# Shaping a minibinder against NrdR

The target was NrdR from Alphaproteobacteria, a transcriptional repressor of ribonucleotide reductase genes. The binding site was a largely helical surface, where hydrophobic side chains were bordered by basic residues and the C-terminal tail.

Target sequence: MRCPFCSNNNTAVKDSRTTDDQTSIRRRRVCDACGSRFTTFEHVQLRDLNVLKRDGRMQPFDRDKVKKAILKSVHKRQITHEQVEKLVTSIARQLELLGEPEIKSTIIGEMVLESLNEIDSVSYIRFASVYQDFKNIDDFVDILSNIKPKK

Starting minibinder, 65 residues: GGRIYREIARIARENGVENFPEFLYFMLMDDEFLRWFERVFESGEIDEEELRRRVLKMIEKYRNQ

Predicted structure:
Amino acid sequence: MRCPFCSNNNTAVKDSRTTDDQTSIRRRRVCDACGSRFTTFEHVQLRDLNVLKRDGRMQPFDRDKVKKAILKSVHKRQITHEQVEKLVTSIARQLELLGEPEIKSTIIGEMVLESLNEIDSVSYIRFASVYQDFKNIDDFVDILSNIKPKK
Amino acid sequence: GGRIYREIARIARENGVENFPEFLYFMLMDDEFLRWFERVFESGEIDEEELRRRVLKMIEKYRNQ
Repeated sequence: MRCPFCSNNNTAVKDSRTTDDQTSIRRRRVCDACGSRFTTFEHVQLRDLNVLKRDGRMQPFDRDKVKKAILKSVHKRQITHEQVEKLVTSIARQLELLGEPEIKSTIIGEMVLESLNEIDSVSYIRFASVYQDFKNIDDFVDILSNIKPKK
Repeated sequence: GGRIYREIARIARENGVENFPEFLYFMLMDDEFLRWFERVFESGEIDEEELRRRVLKMIEKYRNQ
């Protein structure tokens, strides 16, 4: 596998383990040329997913885009990168099981929000404020009133 | 449980904040506000005068960015 830092193709796997939910394989790698360390994940893909954007364009489902959006929302929260990977995997699996040939991008946003509401209210609010398109402020405030209090 | 957010929205509207979702995101990224907010949210006890003062301070920061 190519090193993301120096582009050398000789990178060694130093450790392989399943993620805590056993759905993916996490590998720790070291570049033979520059000595840089990095982690890779292997994920199951059951079928191709195509996303219908709000503007009508079709694009392949981009797991990394969803992950980056969640990572922004959980910034400085007590939510690990592995927890985010697990959440993205769960969302991808749910989308695959819908059986729809086209997935509306709004459905993906709703799934992310539903998951964040169970995990962290601050992350939920951050995601909703940036990644949802509310027509009026009253609708946005109404959604916030459904936030579950922390235990 | 969402009454604190309704109050924040009311204060923001009264003070001319036109894009409440953008303001709320800005406010919840502020370290000082977030540390205070989490303490109050965990305790369940909210001093409405202190909430108002902190929200007004965040509105001023938001306008000056």

All structures and binding effects described here were computed, and none was measured. In each round, a script edited the template, meaning the best design up to that point, and the variant was compared with it.

At the start, the binder's helices 1 and 2 covered target Ile125, Phe140, Leu144 and their neighbors. Its helix 3 lay against target Val122 and formed salt bridges with target Lys76 and Arg77.

## Helices 2 and 3 across the site

Round 1 set P21V, L34F, E38D and F41S against the template, and predicted binding favored the template by a wide margin. Binder Pro21 had rested on target Ser129 and Phe140, while binder Leu34, Glu38 and Phe41 had met target Val122, Arg77 and Lys150, respectively. The variant could not be placed reliably. A shorter acid might fall short of the arginine, but any of the four edits could have contributed.

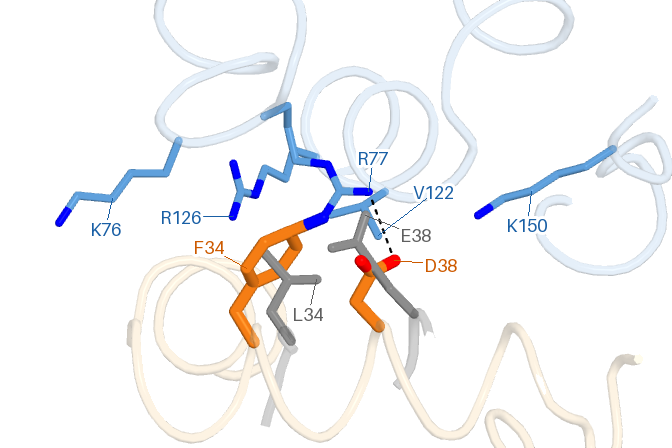
L34F and E38D near target Lys76, Arg77, Val122 and Arg126, with old side chains in gray, new ones in orange and target residues in blue. In every panel, a dashed line is a polar contact in that particular model; the description keeps to bonds found in a majority of the models.

Round 2 paired L28A with L34G, a large predicted setback. Binder Leu28 had touched target Ile125 and shared a backbone hydrogen bond with target Arg126, while binder Leu34 had covered target Val122. No dependable model of the complex emerged. Both edits removed hydrophobic bulk, and glycine may also have loosened helix 3.

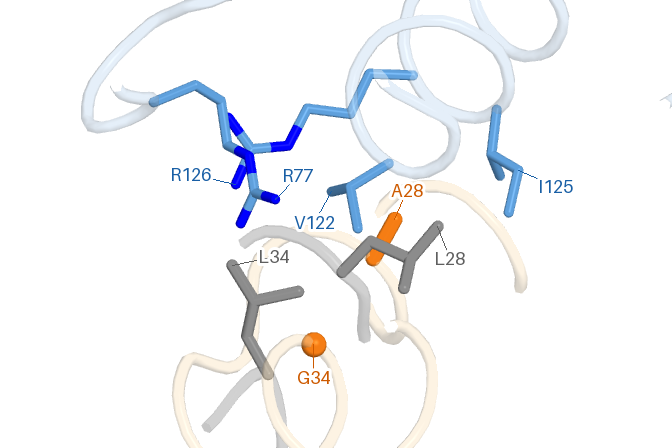
L28A and L34G beside target Arg77, Val122, Ile125 and Arg126.

In round 3, Y25F left the predicted stability of the complex about unchanged. The binder's new phenylalanine kept the tyrosine's contacts with target Arg126 and Val130 and added target Lys72. The hydroxyl therefore seemed dispensable, but the template retained Tyr25.

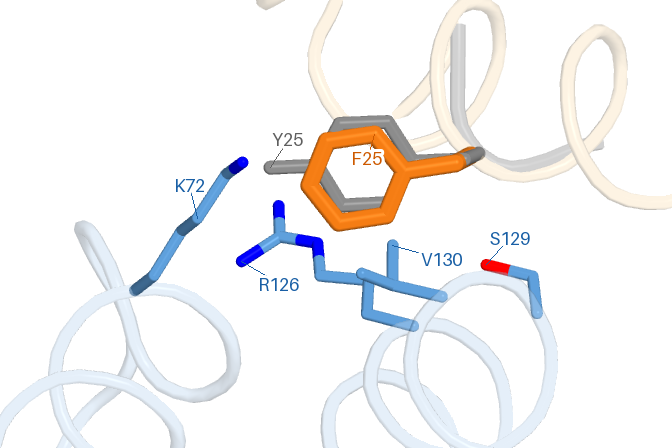
Y25F among target Lys72, Arg126, Ser129 and Val130.

## Around the target's Ile125 and Leu144

Round 4 compared Y5F with the template, and the variant had a large advantage in predicted binding. Binder Tyr5 had touched target Ile125, Leu144 and Ile147, and Phe5 kept the first two. Binder Gly2 gained a backbone hydrogen bond with target Ser145, and binder Phe41 reached target Ile147 and Lys148. Burying a hydroxyl without a partner is costly, so removing it may have let these hydrophobic surfaces settle together. Y5F was carried forward.

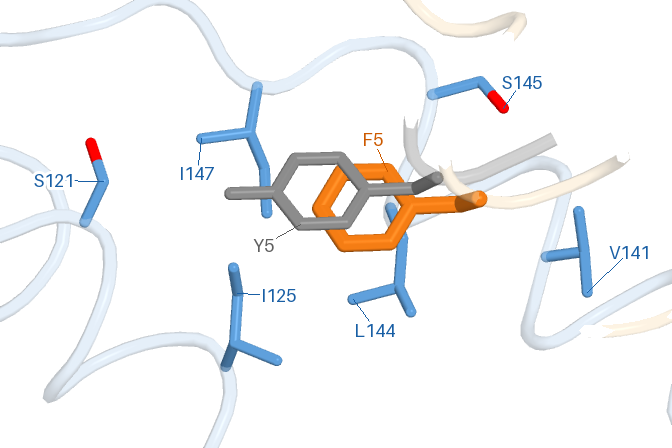
Y5F with target Ile125, Val141, Leu144, Ser145 and Ile147.

Round 5 combined L24I, L28Y, E38Y and E42W, which together were a major setback in the prediction. Binder Leu24 and Leu28 had both met target Ile125, with Leu24 also on target Phe140. Binder Glu38 had paired with target Arg77, whereas binder Glu42 had only grazed the tail. The variant's position was too uncertain to show whether the new shapes or the lost charges mattered more.

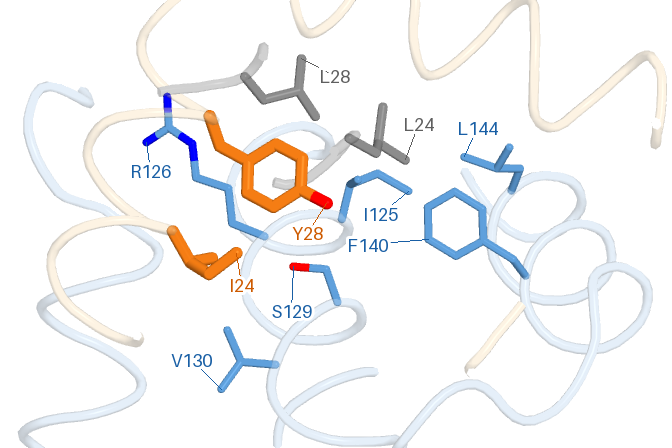
L28Y and L24I near target Ile125, Arg126, Ser129 and Phe140.

In round 6, P21E with L24F was predicted to destabilize the complex greatly. Binder Glu21 kept the proline's neighbors, target Ser129 and Phe140, but placed a charge beside an aromatic ring. Binder Phe24 stayed on target Phe140 and traded target Ile125 for Leu144. Although other contacts formed, binder Arg6 lost a hydrogen bond to target Ser145, and binder Phe20 left target Val141. The charge, the larger ring or both may have unsettled the fit.

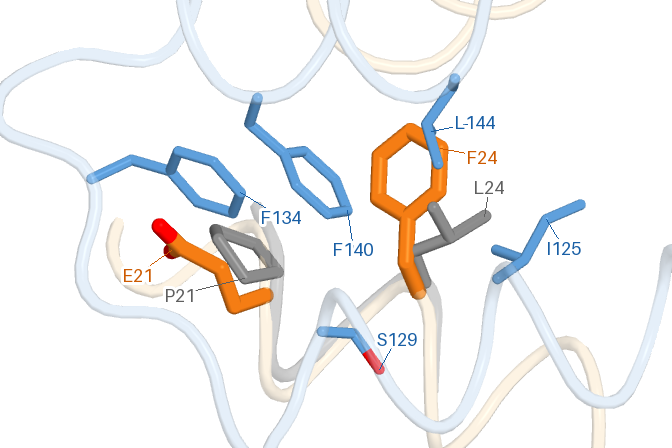
P21E and L24F with target Ile125, Ser129, Phe140 and Leu144.

## The flanks, from the target's Arg77 to its tail

Round 7 tested A9I and E38Q, and the template held a large lead in predicted binding. Binder Ile9 reached target Ile137, where alanine had only brushed target Val141. Binder Gln38 touched target Val122, but its link to target Arg77 was a hydrogen bond instead of a salt bridge. Binder Gly2 and Arg6 lost their hydrogen bonds with target Ser145. Crowding under helix 1 and weaker charge attraction were both plausible causes.

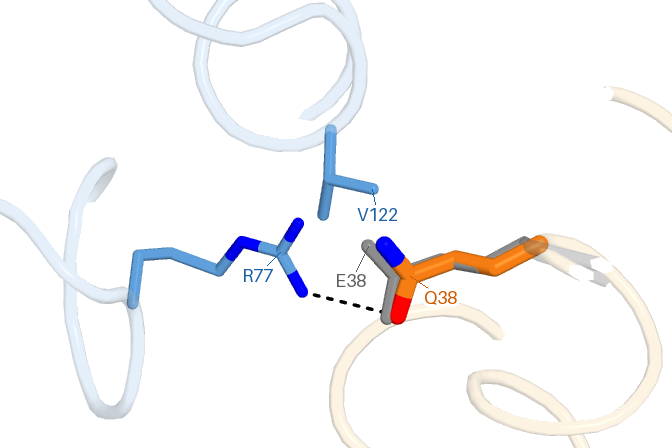
E38Q beside target Arg77 and Val122.

Round 8 brought E22R and E42Y, a predicted improvement. Binder Glu22 had no lasting contact, and Arg22 only skimmed target Ser129. Binder Tyr42 lay against target Pro149 and Lys150, where the glutamate had hardly reached the tail. Binder Phe37 also gained target Ile125, while binder Phe41 lost target Lys148. An aromatic ring suits proline and the carbon chain of lysine, which made E42Y the likelier contributor, though neither edit was tested alone. Both entered the template.

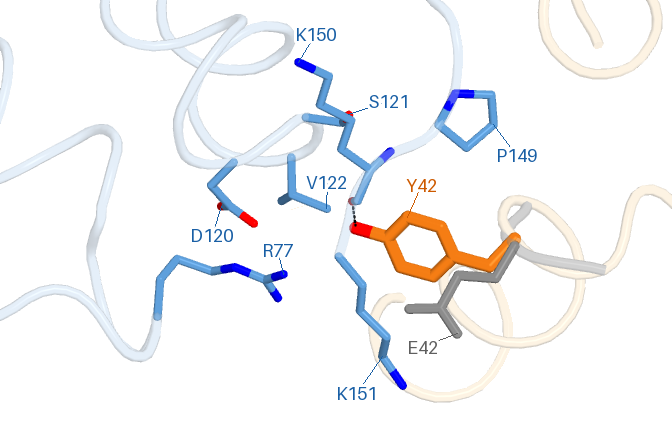
E42Y near target Pro149, Lys150 and Lys151.

In round 9, F20L with E38R was computed to be strongly destabilizing. Binder Phe20 had spanned target Ile137, Phe140 and Val141, and binder Glu38 had met target Arg77 and Val122. No trustworthy arrangement was found for the variant. Leucine offered less surface, and arginine would be expected to repel target Arg77.

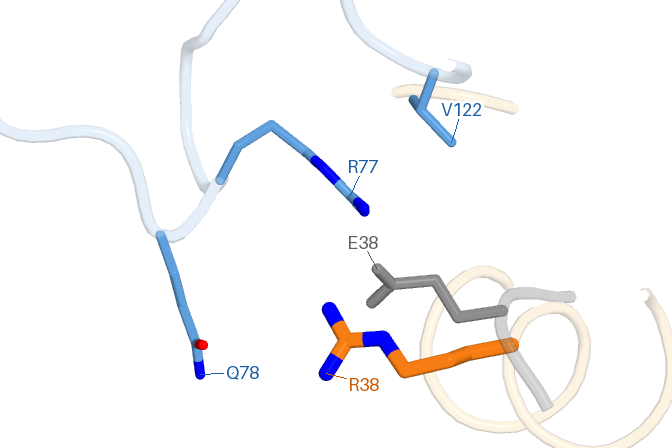
E38R with target Arg77, Gln78 and Val122.

Round 10 compared L34K alone with the template, which was far ahead in predicted binding. Binder Leu34 had covered target Val122, and the lysine variant had no well-defined placement. A positive charge probably suited neither that nonpolar contact nor the basic target residues nearby.

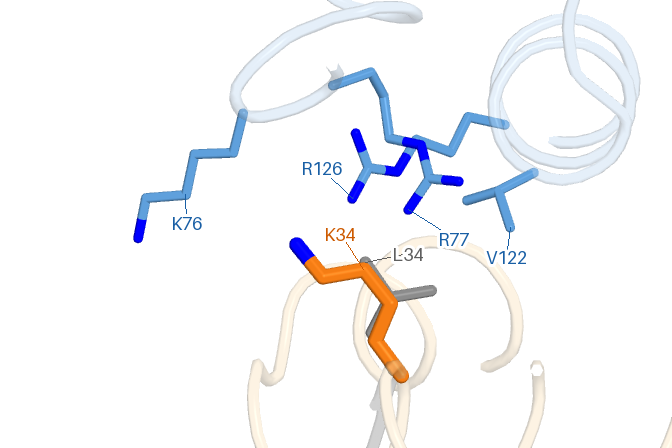
L34K among target Lys76, Arg77, Val122 and Arg126.

Round 11 tried E38Y by itself, a severe predicted setback. Binder Glu38 had offered its charge to target Arg77 while lying against target Val122. With tyrosine, the modelled binding mode became uncertain. Aspartate, glutamine and arginine had also appeared here in much poorer variants, though always with other edits. Together, these results suggested that both the charge and the reach of glutamate mattered.

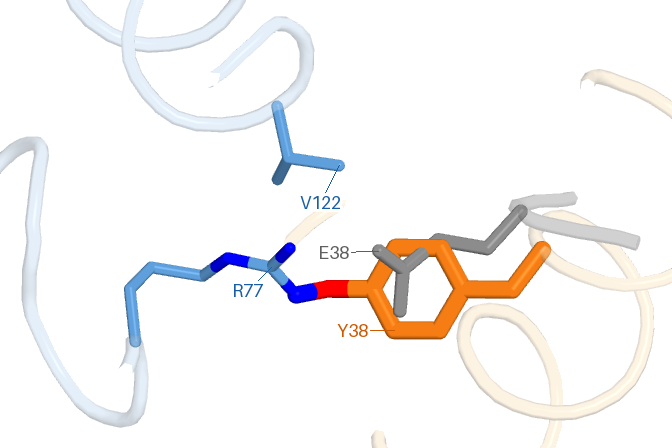
E38Y next to target Arg77 and Val122.

In round 12, F41W left the complex about as stable as before in the prediction. Binder Phe41 had touched target Ile147, and tryptophan added target Ser121 and Ile125. Binder Phe37 lost its own contact with target Ile125, so one ring may simply have taken over from another. The template kept Phe41.

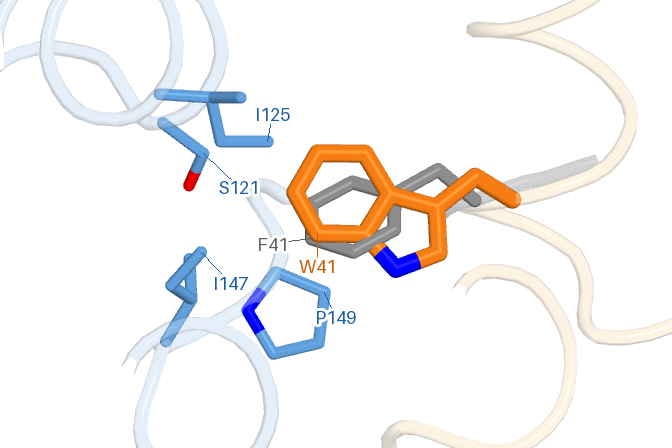
F41W with target Ser121, Ile125, Ile147 and Pro149.

Round 13 set F5Y and F41L against the template, and predicted binding strongly favored the template. Binder Tyr5 regained target Ile147, while binder Leu41 lost that residue and only brushed target Ser121. Binder Phe37, Glu38 and Tyr42 lost contact with target Ile125, Val122 and Pro149, respectively. Restoring the hydroxyl reversed round 4 and probably contributed, but the smaller side chain at binder position 41 may also have left helix 3 less supported.

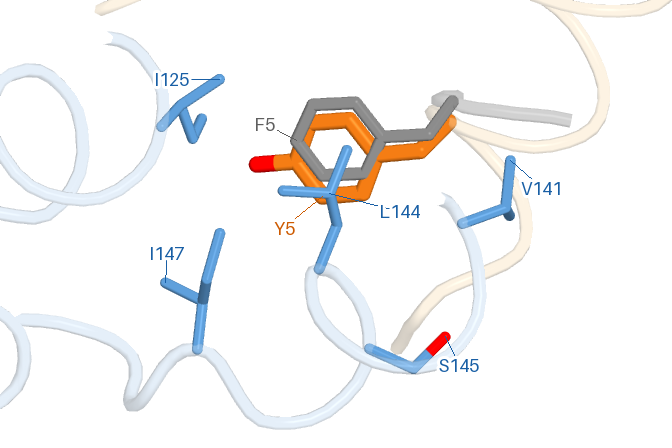
F5Y near target Ile125, Val141, Leu144 and Ile147.

## The binder's N-terminus and central face

Round 14 made the edit G1S, a neutral change in the prediction. Binder Gly1 had no persistent partner, and serine only just reached target Ile147. A free chain end probably gained little from such a light touch, and the edit was not kept.

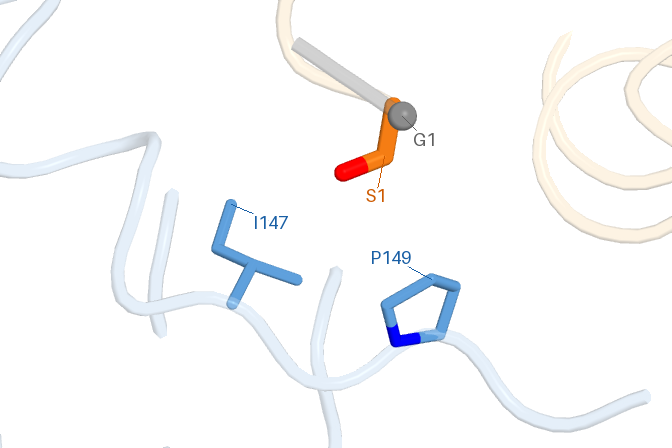
G1S beside target Ile147 and Pro149.

In round 15, F5L, F20V, P21A and L24P were together predicted to destabilize the complex sharply. Binder Leu5 still met target Ile125 and Leu144, but binder Val20 kept only target Ile137, losing Phe140 and Val141. Binder Ala21 left target Phe140, and binder Pro24 exchanged target Ile125 for Ser129. New backbone hydrogen bonds linked binder positions 21, 22 and 25 with target Ser129. They apparently could not offset the reduced hydrophobic cover, and proline may also have distorted helix 2.

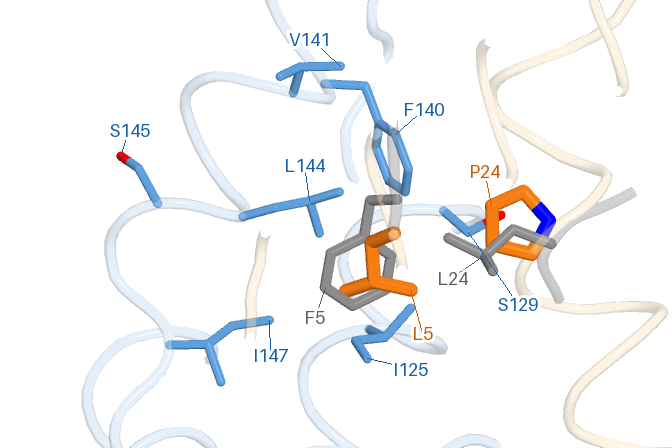
F5L and L24P with target Ile125, Ser129, Phe140 and Leu144.

Round 16 compared I8L, Y25F, F41W and Y62W with the template, and the advantage in predicted binding went to the variant. Binder Phe25 again added target Lys72. Binder Trp41 extended from target Ile147 to Ser121, Ile125 and Pro149, while binder Phe37 again lost target Ile125. Binder positions 8 and 62 had no sustained target contact before or after. Since Y25F and F41W had each tied on earlier templates, the contacts did not settle the source of the gain. All four edits were carried forward.

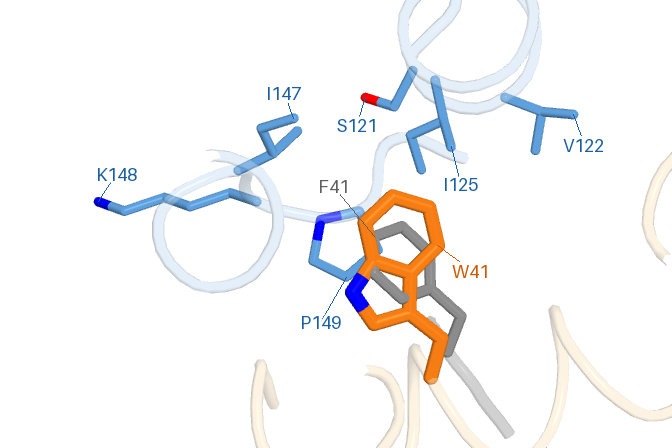
F41W among target Ser121, Ile125, Ile147 and Pro149.

Round 17 introduced L24R, a large predicted setback. Binder Leu24 had bridged target Ile125 and Phe140, and the variant could not be positioned with confidence. Arginine would have brought a charge into this hydrophobic patch, a likely reason for the loss.

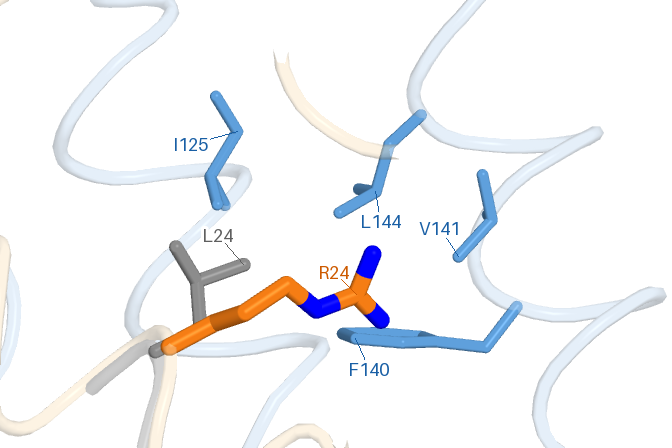
L24R laid onto the earlier design's pose, with target Ile125, Phe140, Val141 and Leu144.

In round 18, F5L, R22M, L24F and L28P were computed to destabilize the complex severely. Binder Phe5, Leu24 and Leu28 had all converged on target Ile125, while binder Arg22 had only skirted target Ser129 and Val130. The variant yielded no reliable binding geometry. Reshaping three neighbors of target Ile125 while putting a proline into helix 2 offered several possible causes.

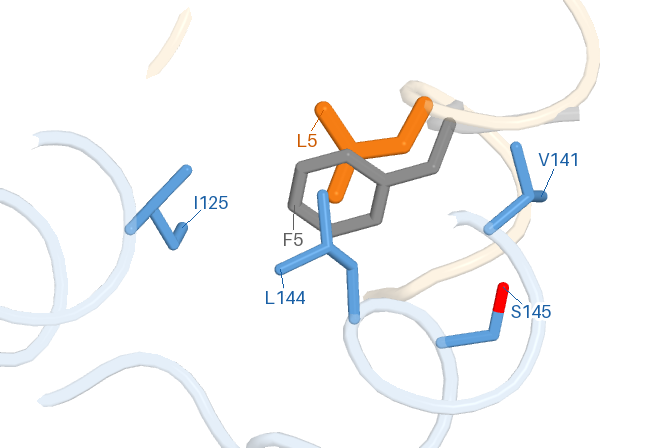
F5L laid onto the earlier design's pose, with target Ile125, Val141, Leu144 and Ser145.

## The whole interface

The best design was the variant from round 16, carrying Y5F, I8L, E22R, Y25F, F41W, E42Y and Y62W. Its predicted binding was far better than that of the starting design, and its interface was modelled with confidence.

Final sequence: GGRIFRELARIARENGVENFPRFLFFMLMDDEFLRWFERVWYSGEIDEEELRRRVLKMIEKWRNQ

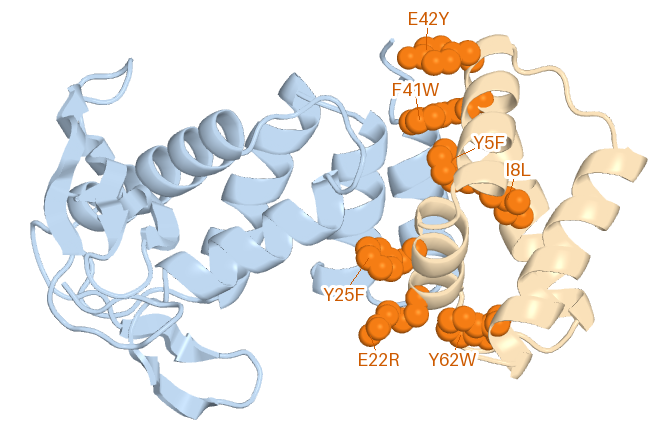
The final complex, with the target in pale blue, the binder in pale orange and side chains that differ from the start as orange spheres.

The predictions favored a hydrophobic center, with binder Phe5, Phe20, Pro21, Leu24 and Leu28 covering target Ile125, Ile137, Phe140, Val141 and Leu144. Phenylalanine over tyrosine at binder position 5 was the clearest single gain. Single edits also supported leucine at binder positions 24 and 34, the latter facing target Val122, and glutamate at position 38, facing target Arg77. The evidence for binder Phe20, Pro21 and Leu28 came only from combined edits.

Around that center, the predictions favored aromatic rings at binder positions 41 and 42 against the target's tail, and accepted either tyrosine or phenylalanine at position 25. The final model also paired binder Asp31 with target Lys76 and binder Arg13 with target Asp138, though neither pair was tested. The changes to avoid, by these predictions, were a positive charge at binder position 24 or 34, replacement of binder Glu38 and, less certainly, smaller side chains or new helix-breaking residues in the hydrophobic center.